Interviewer: The target is a DUF433 domain-containing protein from Chloroflexota: MELILEKHIERTPEVRSGKPRIAGRRITVSDIIIWHFRMGLSLEEIAVKYDLSLSAVYAAVSYYFDHKDEIDAEIDAGQLFYEEQKQRSPSLLKEARIFVNGY

The starting minibinder is: QYSKAFDETVKIIQEIFETIKVKKEGNLELYKELSDSIKKLLSDEETDILQDLINVFLLEKLKKQ

Backbone model:
């Protein structure tokens, strides 16, 4: 079987831990899914802010629905890691100001 | 396996998100600013991991605000 559409999605083990991403960019399918479906941003807004074609953004959405279990598992794993970090004692506000000031 | 700089950066980002209020309209700009800042400090591998984490911090913060 041969694909008749331009290739928009790729993965490379050394980029974003091998996650499916927009070809030539470091923006992953899961980034697009989180921003659009979980945060409620429009696909057009995402395309403008990151200088992506609508074709690439819609290809990411298409890829998601064809690989939904995989991408949902990626997002869930990130949320589990966040919960583990949240249980640690938070750093002091002083350290946050150092980071914001470019340290 | 992660550098000291990575561990410190995670803690700082955690504190930022515990301290600030995140708005829907500004969250992509916040993601970009944090991502650009950490690229100056961390390896590409460490940066990739933190970018995933920043998305989760944003999402969880928006859910709870």

Designer: All structures and outcomes here are computed, with no experimental measurement behind them.

Interviewer: What happens with the binder substitutions Lys39Pro, Val56Asn and Phe57Gln?

Designer: This mutant ranks far higher and becomes the running best. The starting design has no reliable docked position, whereas now Asn56 in helix 3 rests against target Gln79 and Tyr82, and Gln57 also meets Tyr82. Pro39 makes no lasting contact, though proline may stiffen its loop. Their individual contributions can't be separated.

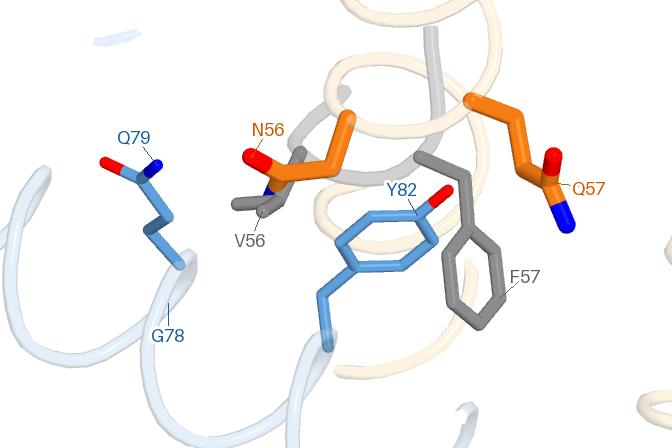
Val56Asn and Phe57Gln beside target Gly78, Gln79 and Tyr82, with old side chains gray, new ones orange and target residues blue. These views use one predicted model apiece and draw its polar contacts as dashes; the description keeps to bonds found in a majority of the models.

Interviewer: How about Thr47Gln and Leu58Ile, in helix 3?

Designer: Predicted binding is sharply reduced. Thr47 only grazes target Arg26, and glutamine loses even that. Ile58 still touches target Met39, but binder Lys24 loses its contacts with target Gly40 and Leu41. Isoleucine branches close to the backbone, which may unsettle the helix.

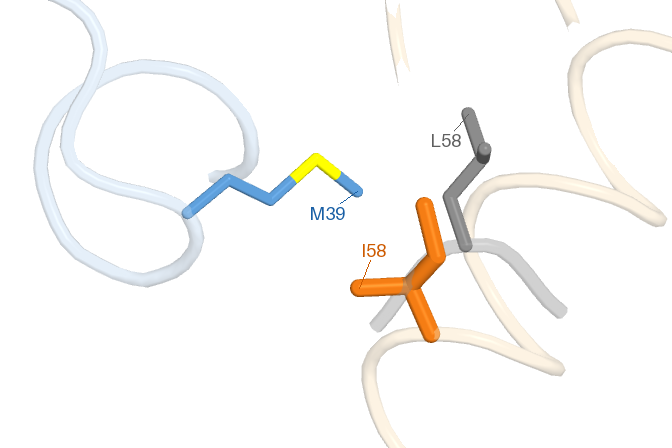
Leu58Ile beside target Met39.

Interviewer: And Tyr2Phe, Asn55Gln and Glu60Lys?

Designer: They are predicted to be very damaging, leaving no dependable pose. In the running best, Tyr2 lies against target Phe81, Asn55 hydrogen-bonds to target Asp31 and Trp35, and Glu60 pairs with target Lys86. Glutamine may be too long for those hydrogen bonds, and Lys60 would bring two positive charges together.

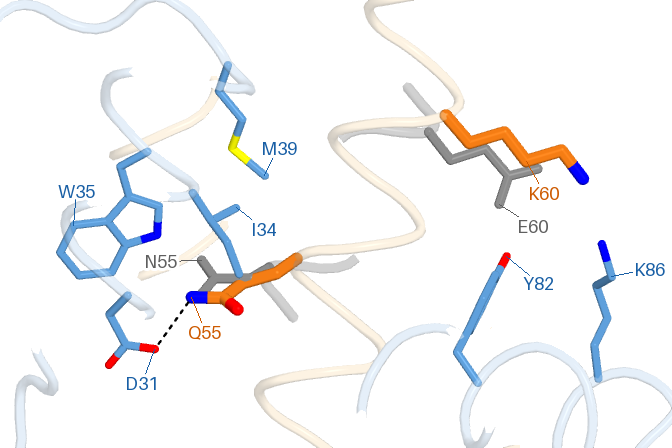
Asn55Gln and Glu60Lys with target Asp31, Trp35, Tyr82 and Lys86.

Interviewer: What do Ile49Gln and Glu60Asp do in helix 3?

Designer: Predicted binding is improved, and both are carried forward. Gln49 keeps isoleucine's contact with target Phe81, while the shorter Asp60 keeps the hydrogen bond to target Tyr82 and the salt bridge to Lys86. The gains lie elsewhere, suggesting a closer fit: binder Gln14 bonds to the backbone of target Gln85, and binder Leu53 meets Phe81 and Gln85.

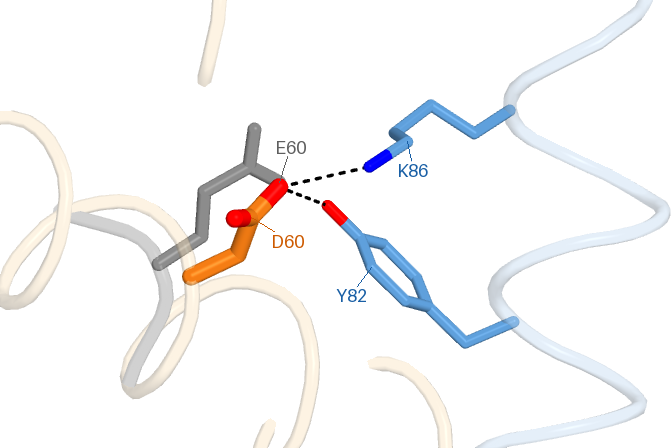
Glu60Asp beside target Tyr82 and Lys86.

Interviewer: Suppose we take Ile12Tyr in helix 1 and Tyr31Asn in helix 2.

Designer: That mutant ranks far lower and cannot be placed reliably. Tyr31 rests on target Trp35, and asparagine offers much less surface to that ring. Ile12 has no stable target contact, so tyrosine there might act through the binder's own fold.

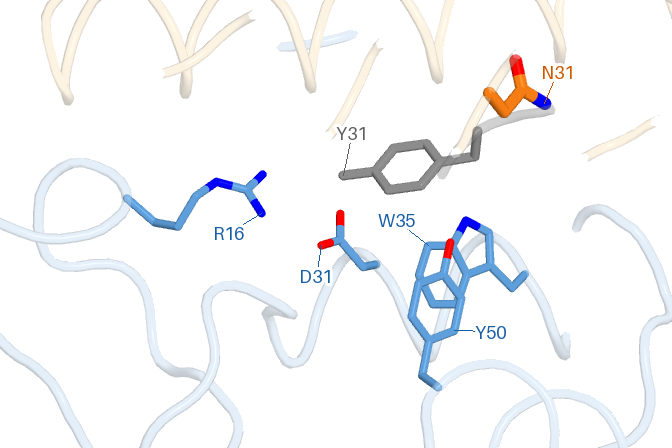
Tyr31Asn, overlaid on the earlier design's pose, with target Arg16, Asp31, Trp35 and Tyr50.

Interviewer: What about Asn56Asp with Leu58Tyr?

Designer: The pair is expected to hurt badly, and the docking becomes uncertain. In the running best, Asn56 hydrogen-bonds to the backbone of target Gly78, and aspartate lacks the amide group that can donate such a bond. Tyrosine may also be too bulky where Leu58 meets target Met39.

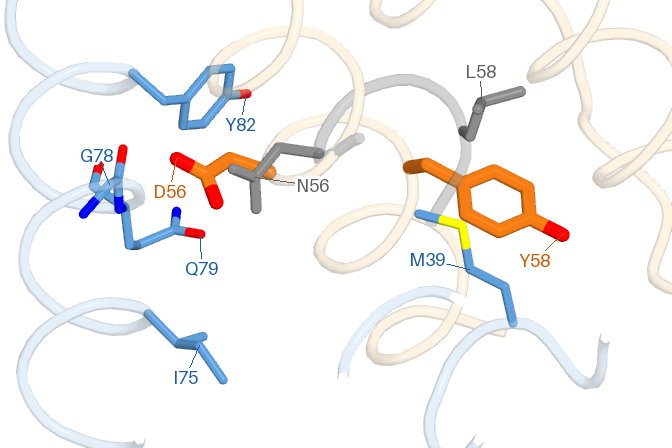
Asn56Asp and Leu58Tyr with target Met39, Gly78, Gln79 and Tyr82.

Interviewer: How do Asp48Lys and Asp52Trp fare?

Designer: Predicted binding is greatly reduced, with no trustworthy pose. Both aspartates in helix 3 form salt bridges with target Arg16 and Lys19. Removing both negative charges, while adding a positive one and a large ring, probably suits this basic loop poorly.

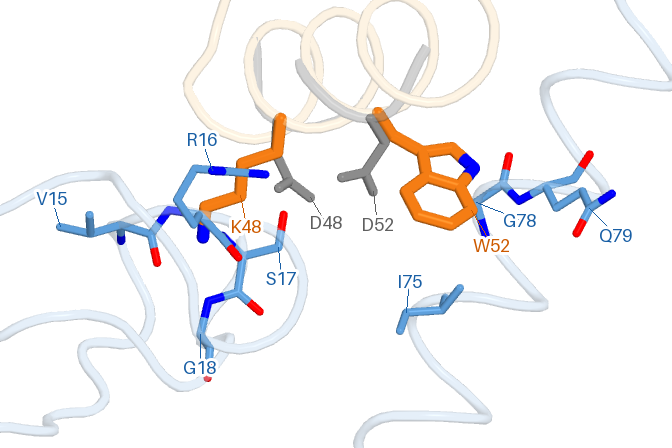
Asp52Trp and Asp48Lys, overlaid on the earlier design's pose, near target Val15, Arg16, Ser17 and Gly78.

Interviewer: And Tyr2Met together with Leu28Phe?

Designer: They rank much lower. Leu28 in helix 2 nestles among target Trp35, Leu41, Ile46, Lys49 and Tyr50. Phenylalanine touches all of these plus Glu45, but the backbone hydrogen bond to Tyr50 goes, as do contacts from binder Glu29, Lys32 and Asn55. The ring may overfill the site. Met2 also loses tyrosine's faint contact with target Phe81.

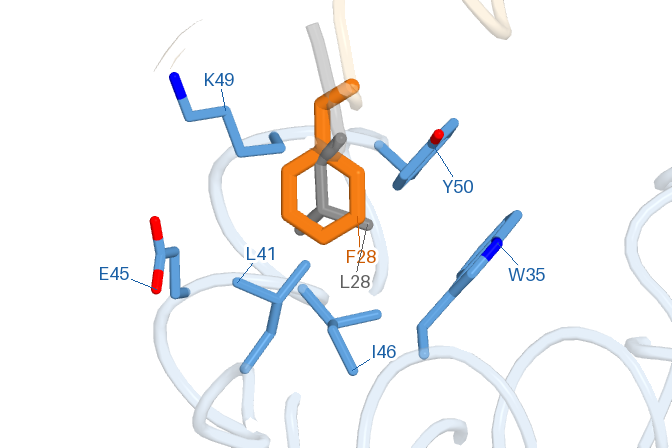
Leu28Phe among target Trp35, Leu41, Glu45, Ile46, Lys49 and Tyr50.

Interviewer: What comes of Lys11Trp and Asn56Val?

Designer: The combination is predicted to be strongly damaging. Unlike lysine, Trp11 in helix 1 reaches the target, at Leu92 and Ala96. Val56 stays against target Gln79 and Tyr82 but cannot make asparagine's hydrogen bond to Gly78, and binder Lys24 and Asp44 lose contacts too. Valine and aspartate both appearing in poorer mutants suggests that the amide matters.

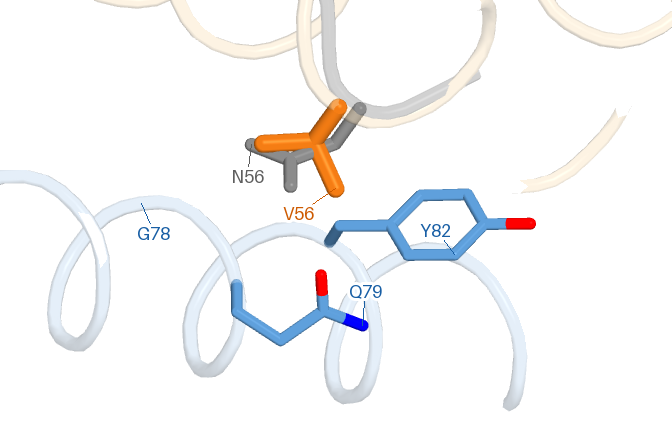
Asn56Val beside target Gly78, Gln79 and Tyr82.

Interviewer: How does Asp52Tyr do alongside Leu58Met?

Designer: This mutant ranks far below the running best. Met58 keeps leucine's contact with target Met39. Tyr52 escapes aspartate's unfavorable closeness to target Asp31, bonds to Ser30 and lies against Lys19, Ile34 and Gly78. However, the salt bridges to Arg16 and Lys19 disappear, and binder Asp48 loses its bond to target Ser17. Charge pairing may be worth more here than added surface.

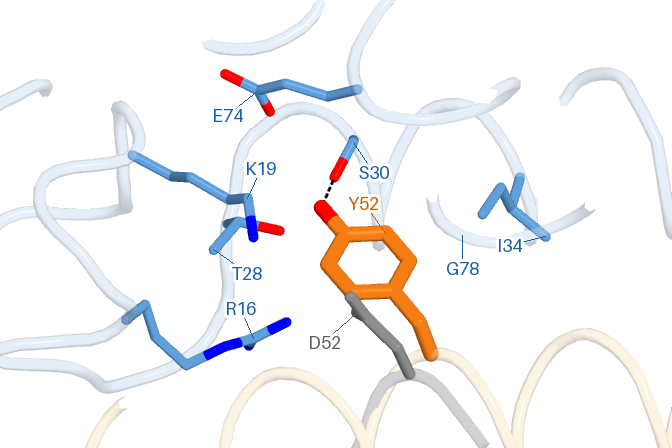
Asp52Tyr with target Arg16, Lys19, Ser30, Ile34 and Gly78.

Interviewer: What of Asp48Asn and Gln51Lys?

Designer: Together they are expected to hurt considerably. Asn48 gives up aspartate's salt bridges but hydrogen-bonds to target Arg16 and Ser17. Lys51 loses glutamine's hydrogen bonds to target Arg16 and Arg26 and puts a positive charge near Arg26, so repulsion is a plausible cause.

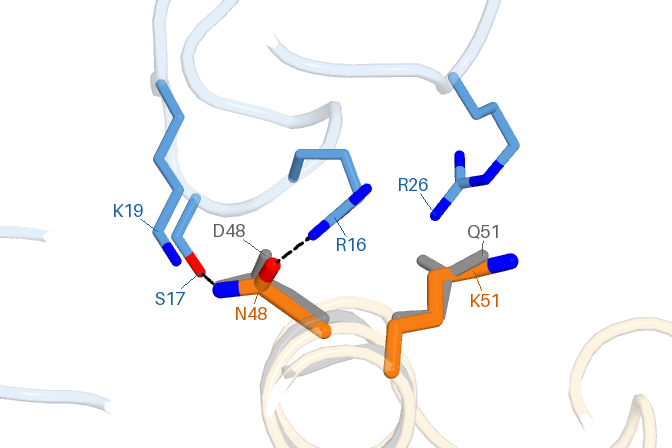
Asp48Asn and Gln51Lys with target Arg16, Ser17, Lys19 and Arg26.

Interviewer: And Lys11Glu, Gln57Phe and Asp60Glu?

Designer: Predicted binding is essentially unchanged, so the running best stays. Neither residue at 11 holds the target, Phe57 meets target Tyr82 as glutamine does, and Glu60 keeps the bonds to Tyr82 and Lys86. Positions 57 and 60 return to their starting residues here, which hints that the earlier gains owe more to the accompanying substitutions.

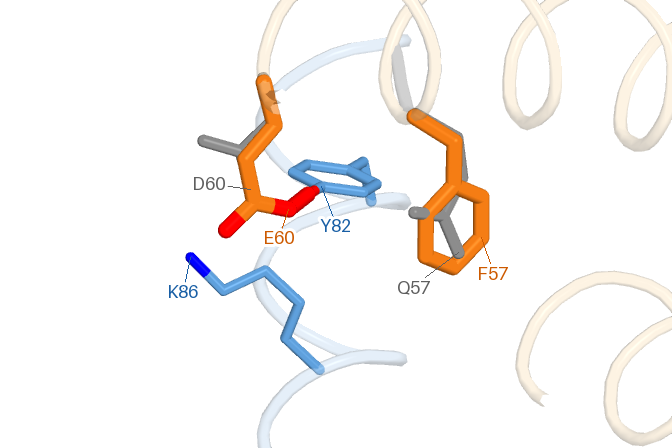
Asp60Glu and Gln57Phe beside target Tyr82 and Lys86.

Interviewer: What if Asp60Glu comes with Leu28Arg?

Designer: Predicted binding is heavily reduced. Glu60 again preserves its contacts, but Arg28 loses all of leucine's, and the binder shifts on the target. Since the previous mutant accommodates Glu60, the likelier cause is a long, charged side chain at a largely hydrophobic site edged by target Lys49.

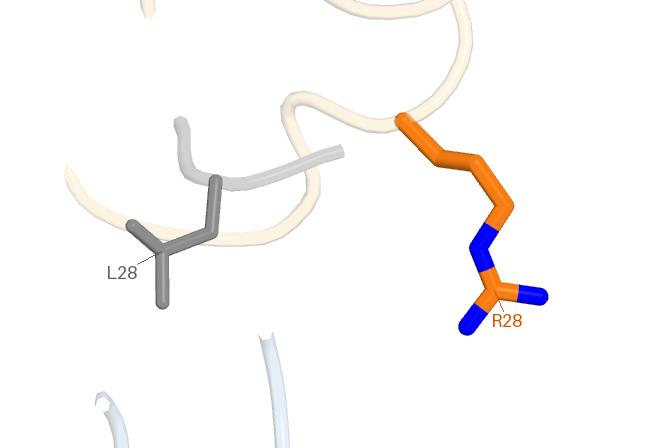
Leu28Arg, with the old binder overlaid on the new pose and no target residue near enough to draw.

Interviewer: How about Asn27Tyr and Glu33Ile in helix 2?

Designer: They are predicted to be advantageous and join the running best. Asn27 brushes target Met39 and Leu41, Tyr27 brushes only Met39, and neither residue at 33 engages the target. Binder Lys32 gains a backbone hydrogen bond to target Tyr50, while binder Lys24 and Glu29 lose contacts. These changes don't clearly explain the gain.

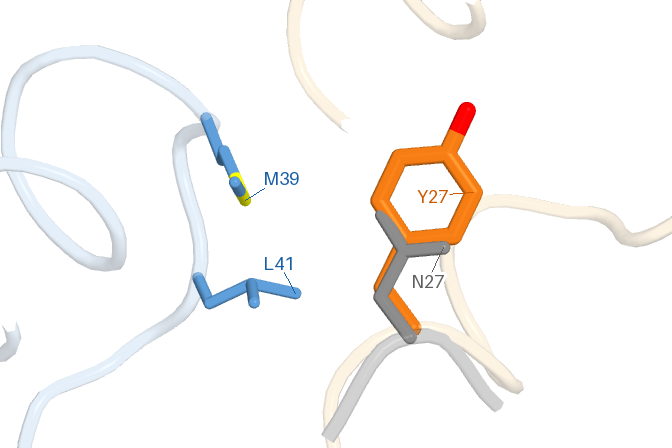
Asn27Tyr near target Met39 and Leu41.

Interviewer: What happens with Lys24Glu and Leu59Phe?

Designer: The mutant ranks much lower. Lys24 in helix 2 bonds to the backbone of target Met39 and rests on Leu41, whereas glutamate only skims Met39. Leu59 in helix 3 fits against target Ile34, Arg38 and Met39. Phenylalanine loses Ile34, and binder Leu58 comes away from Met39. Either the lost hydrogen-bond donor or the added bulk could be responsible.

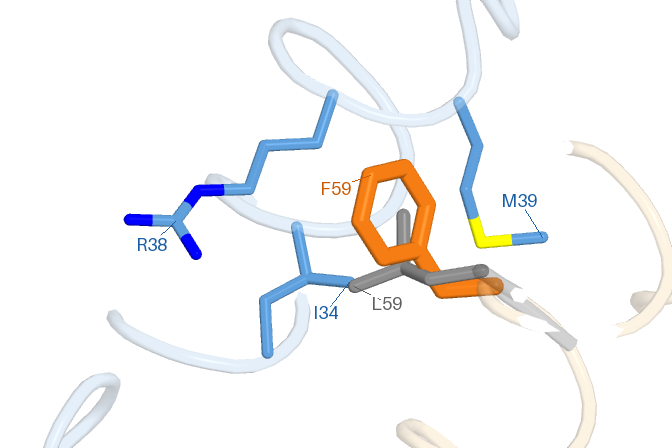
Leu59Phe beside target Ile34, Arg38 and Met39.

Interviewer: And Tyr31Leu with Lys32Tyr?

Designer: A large drop in binding is predicted. Leu31 still touches target Trp35, and Tyr32 keeps lysine's contacts with target Tyr50 while adding Lys49. Yet binder Leu28 loses Trp35 and binder Lys24 loses target Leu41, so helix 2 may sit less well. Both replacements of Tyr31 remove its ring, though neither comes alone.

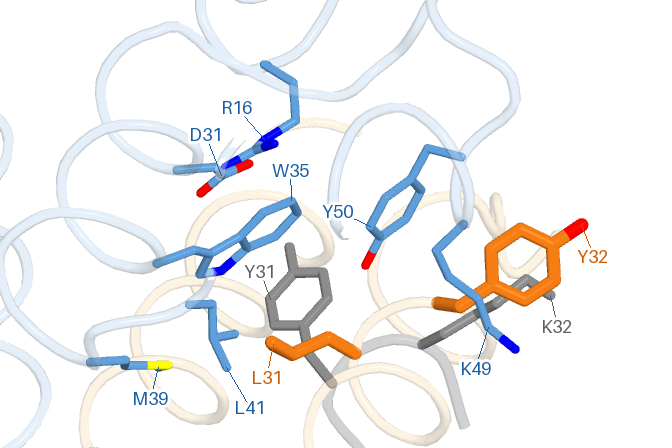
Tyr31Leu and Lys32Tyr with target Trp35, Leu41, Lys49 and Tyr50.

Interviewer: Where do Glu18Ser and Tyr27Arg leave things?

Designer: They rank far lower. Position 18 in helix 1 has no lasting target contact with either residue, and Arg27 turns tyrosine's light touch on target Met39 into a hydrogen bond to its backbone. Binder Lys64 moves near the like-charged target Lys86, but the contacts hardly account for so large a fall.

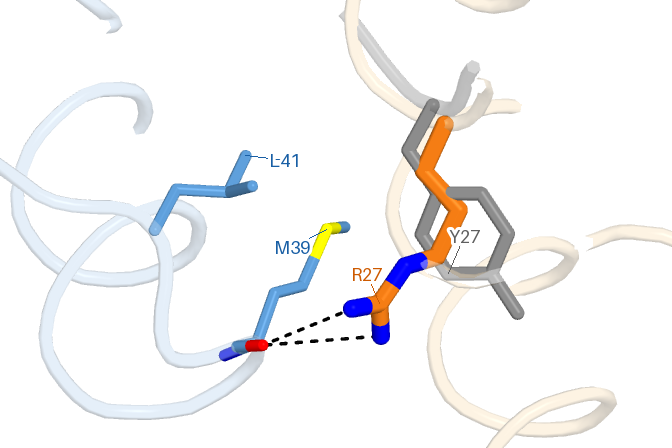
Tyr27Arg near target Met39 and Leu41.

Interviewer: What about Ile12Lys paired with Asp48Asn?

Designer: Predicted binding is improved, making this the running best. Lys12, like isoleucine, stays clear of the target. Asn48 replaces the salt bridges to target Arg16 and Lys19 with hydrogen bonds, and binder Glu18 gains contact with target Leu93. Neither substitution can claim the gain alone, but position 48 evidently needs no charge here. That points to Gln51Lys as the likelier problem in the earlier Asn48 mutant.

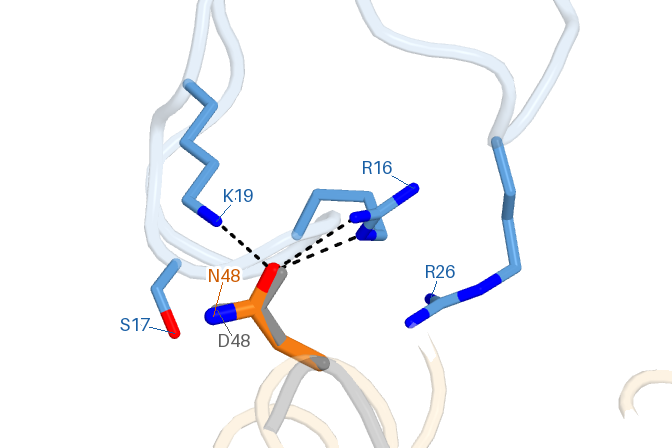
Asp48Asn with target Arg16, Ser17, Lys19 and Arg26.

Interviewer: And Glu15Ile with Asp60Ala?

Designer: They are predicted to be tolerated, but bring no gain and are not kept. Ile15 in helix 1 loses glutamate's contact with target Leu92. Ala60 still touches target Tyr82, without the hydrogen bond or the salt bridge to Lys86. Binder Val10, Gln14 and Glu29 gain contacts that may compensate, so an acid at 60 appears dispensable.

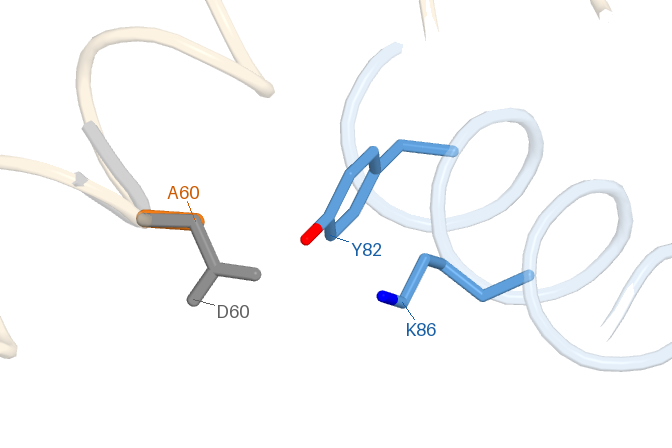
Asp60Ala beside target Tyr82 and Lys86.

Interviewer: Which design comes out best overall?

Designer: The mutant that adds Ile12Lys and Asp48Asn, which ranks far above the start and has a confidently predicted interface. It also carries Asn27Tyr, Glu33Ile, Lys39Pro, Ile49Gln, Val56Asn, Phe57Gln and Glu60Asp.

Its sequence is: QYSKAFDETVKKIQEIFETIKVKKEGYLELYKILSDSIPKLLSDEETNQLQDLINNQLLDKLKKQ

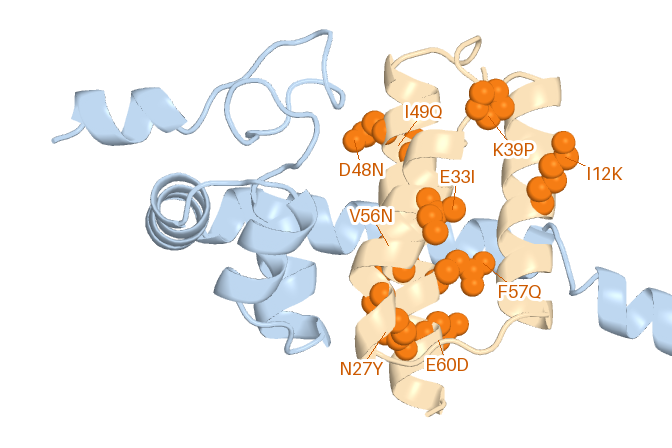
The final complex, with the target pale blue, the binder pale orange and side chains that differ from the start as orange spheres.

Interviewer: What does this target want from a binder?

Designer: The substitutions come in groups, so each preference is an inference. The predictions favor moderately sized hydrophobic residues: Leu28 in the site around target Trp35, Leu41, Ile46 and Tyr50, and Leu58 and Leu59 against target Met39. They also favor Tyr31 on target Trp35 and Lys24 at the backbone of target Met39.

Facing the target's basic Arg16, Lys19 and Arg26, they favor acidic or neutral polar side chains, namely Asp44, Asn48, Gln51 and Asp52. Short amides suit position 55, beside target Asp31 and Trp35, and position 56, beside target Gly78. Positions 57 and 60 look more permissive.

The predictions argue against positive charge at 48, 51 or 60, arginine at 28, and large rings at 28, 52, 58 or 59, even when they add contacts.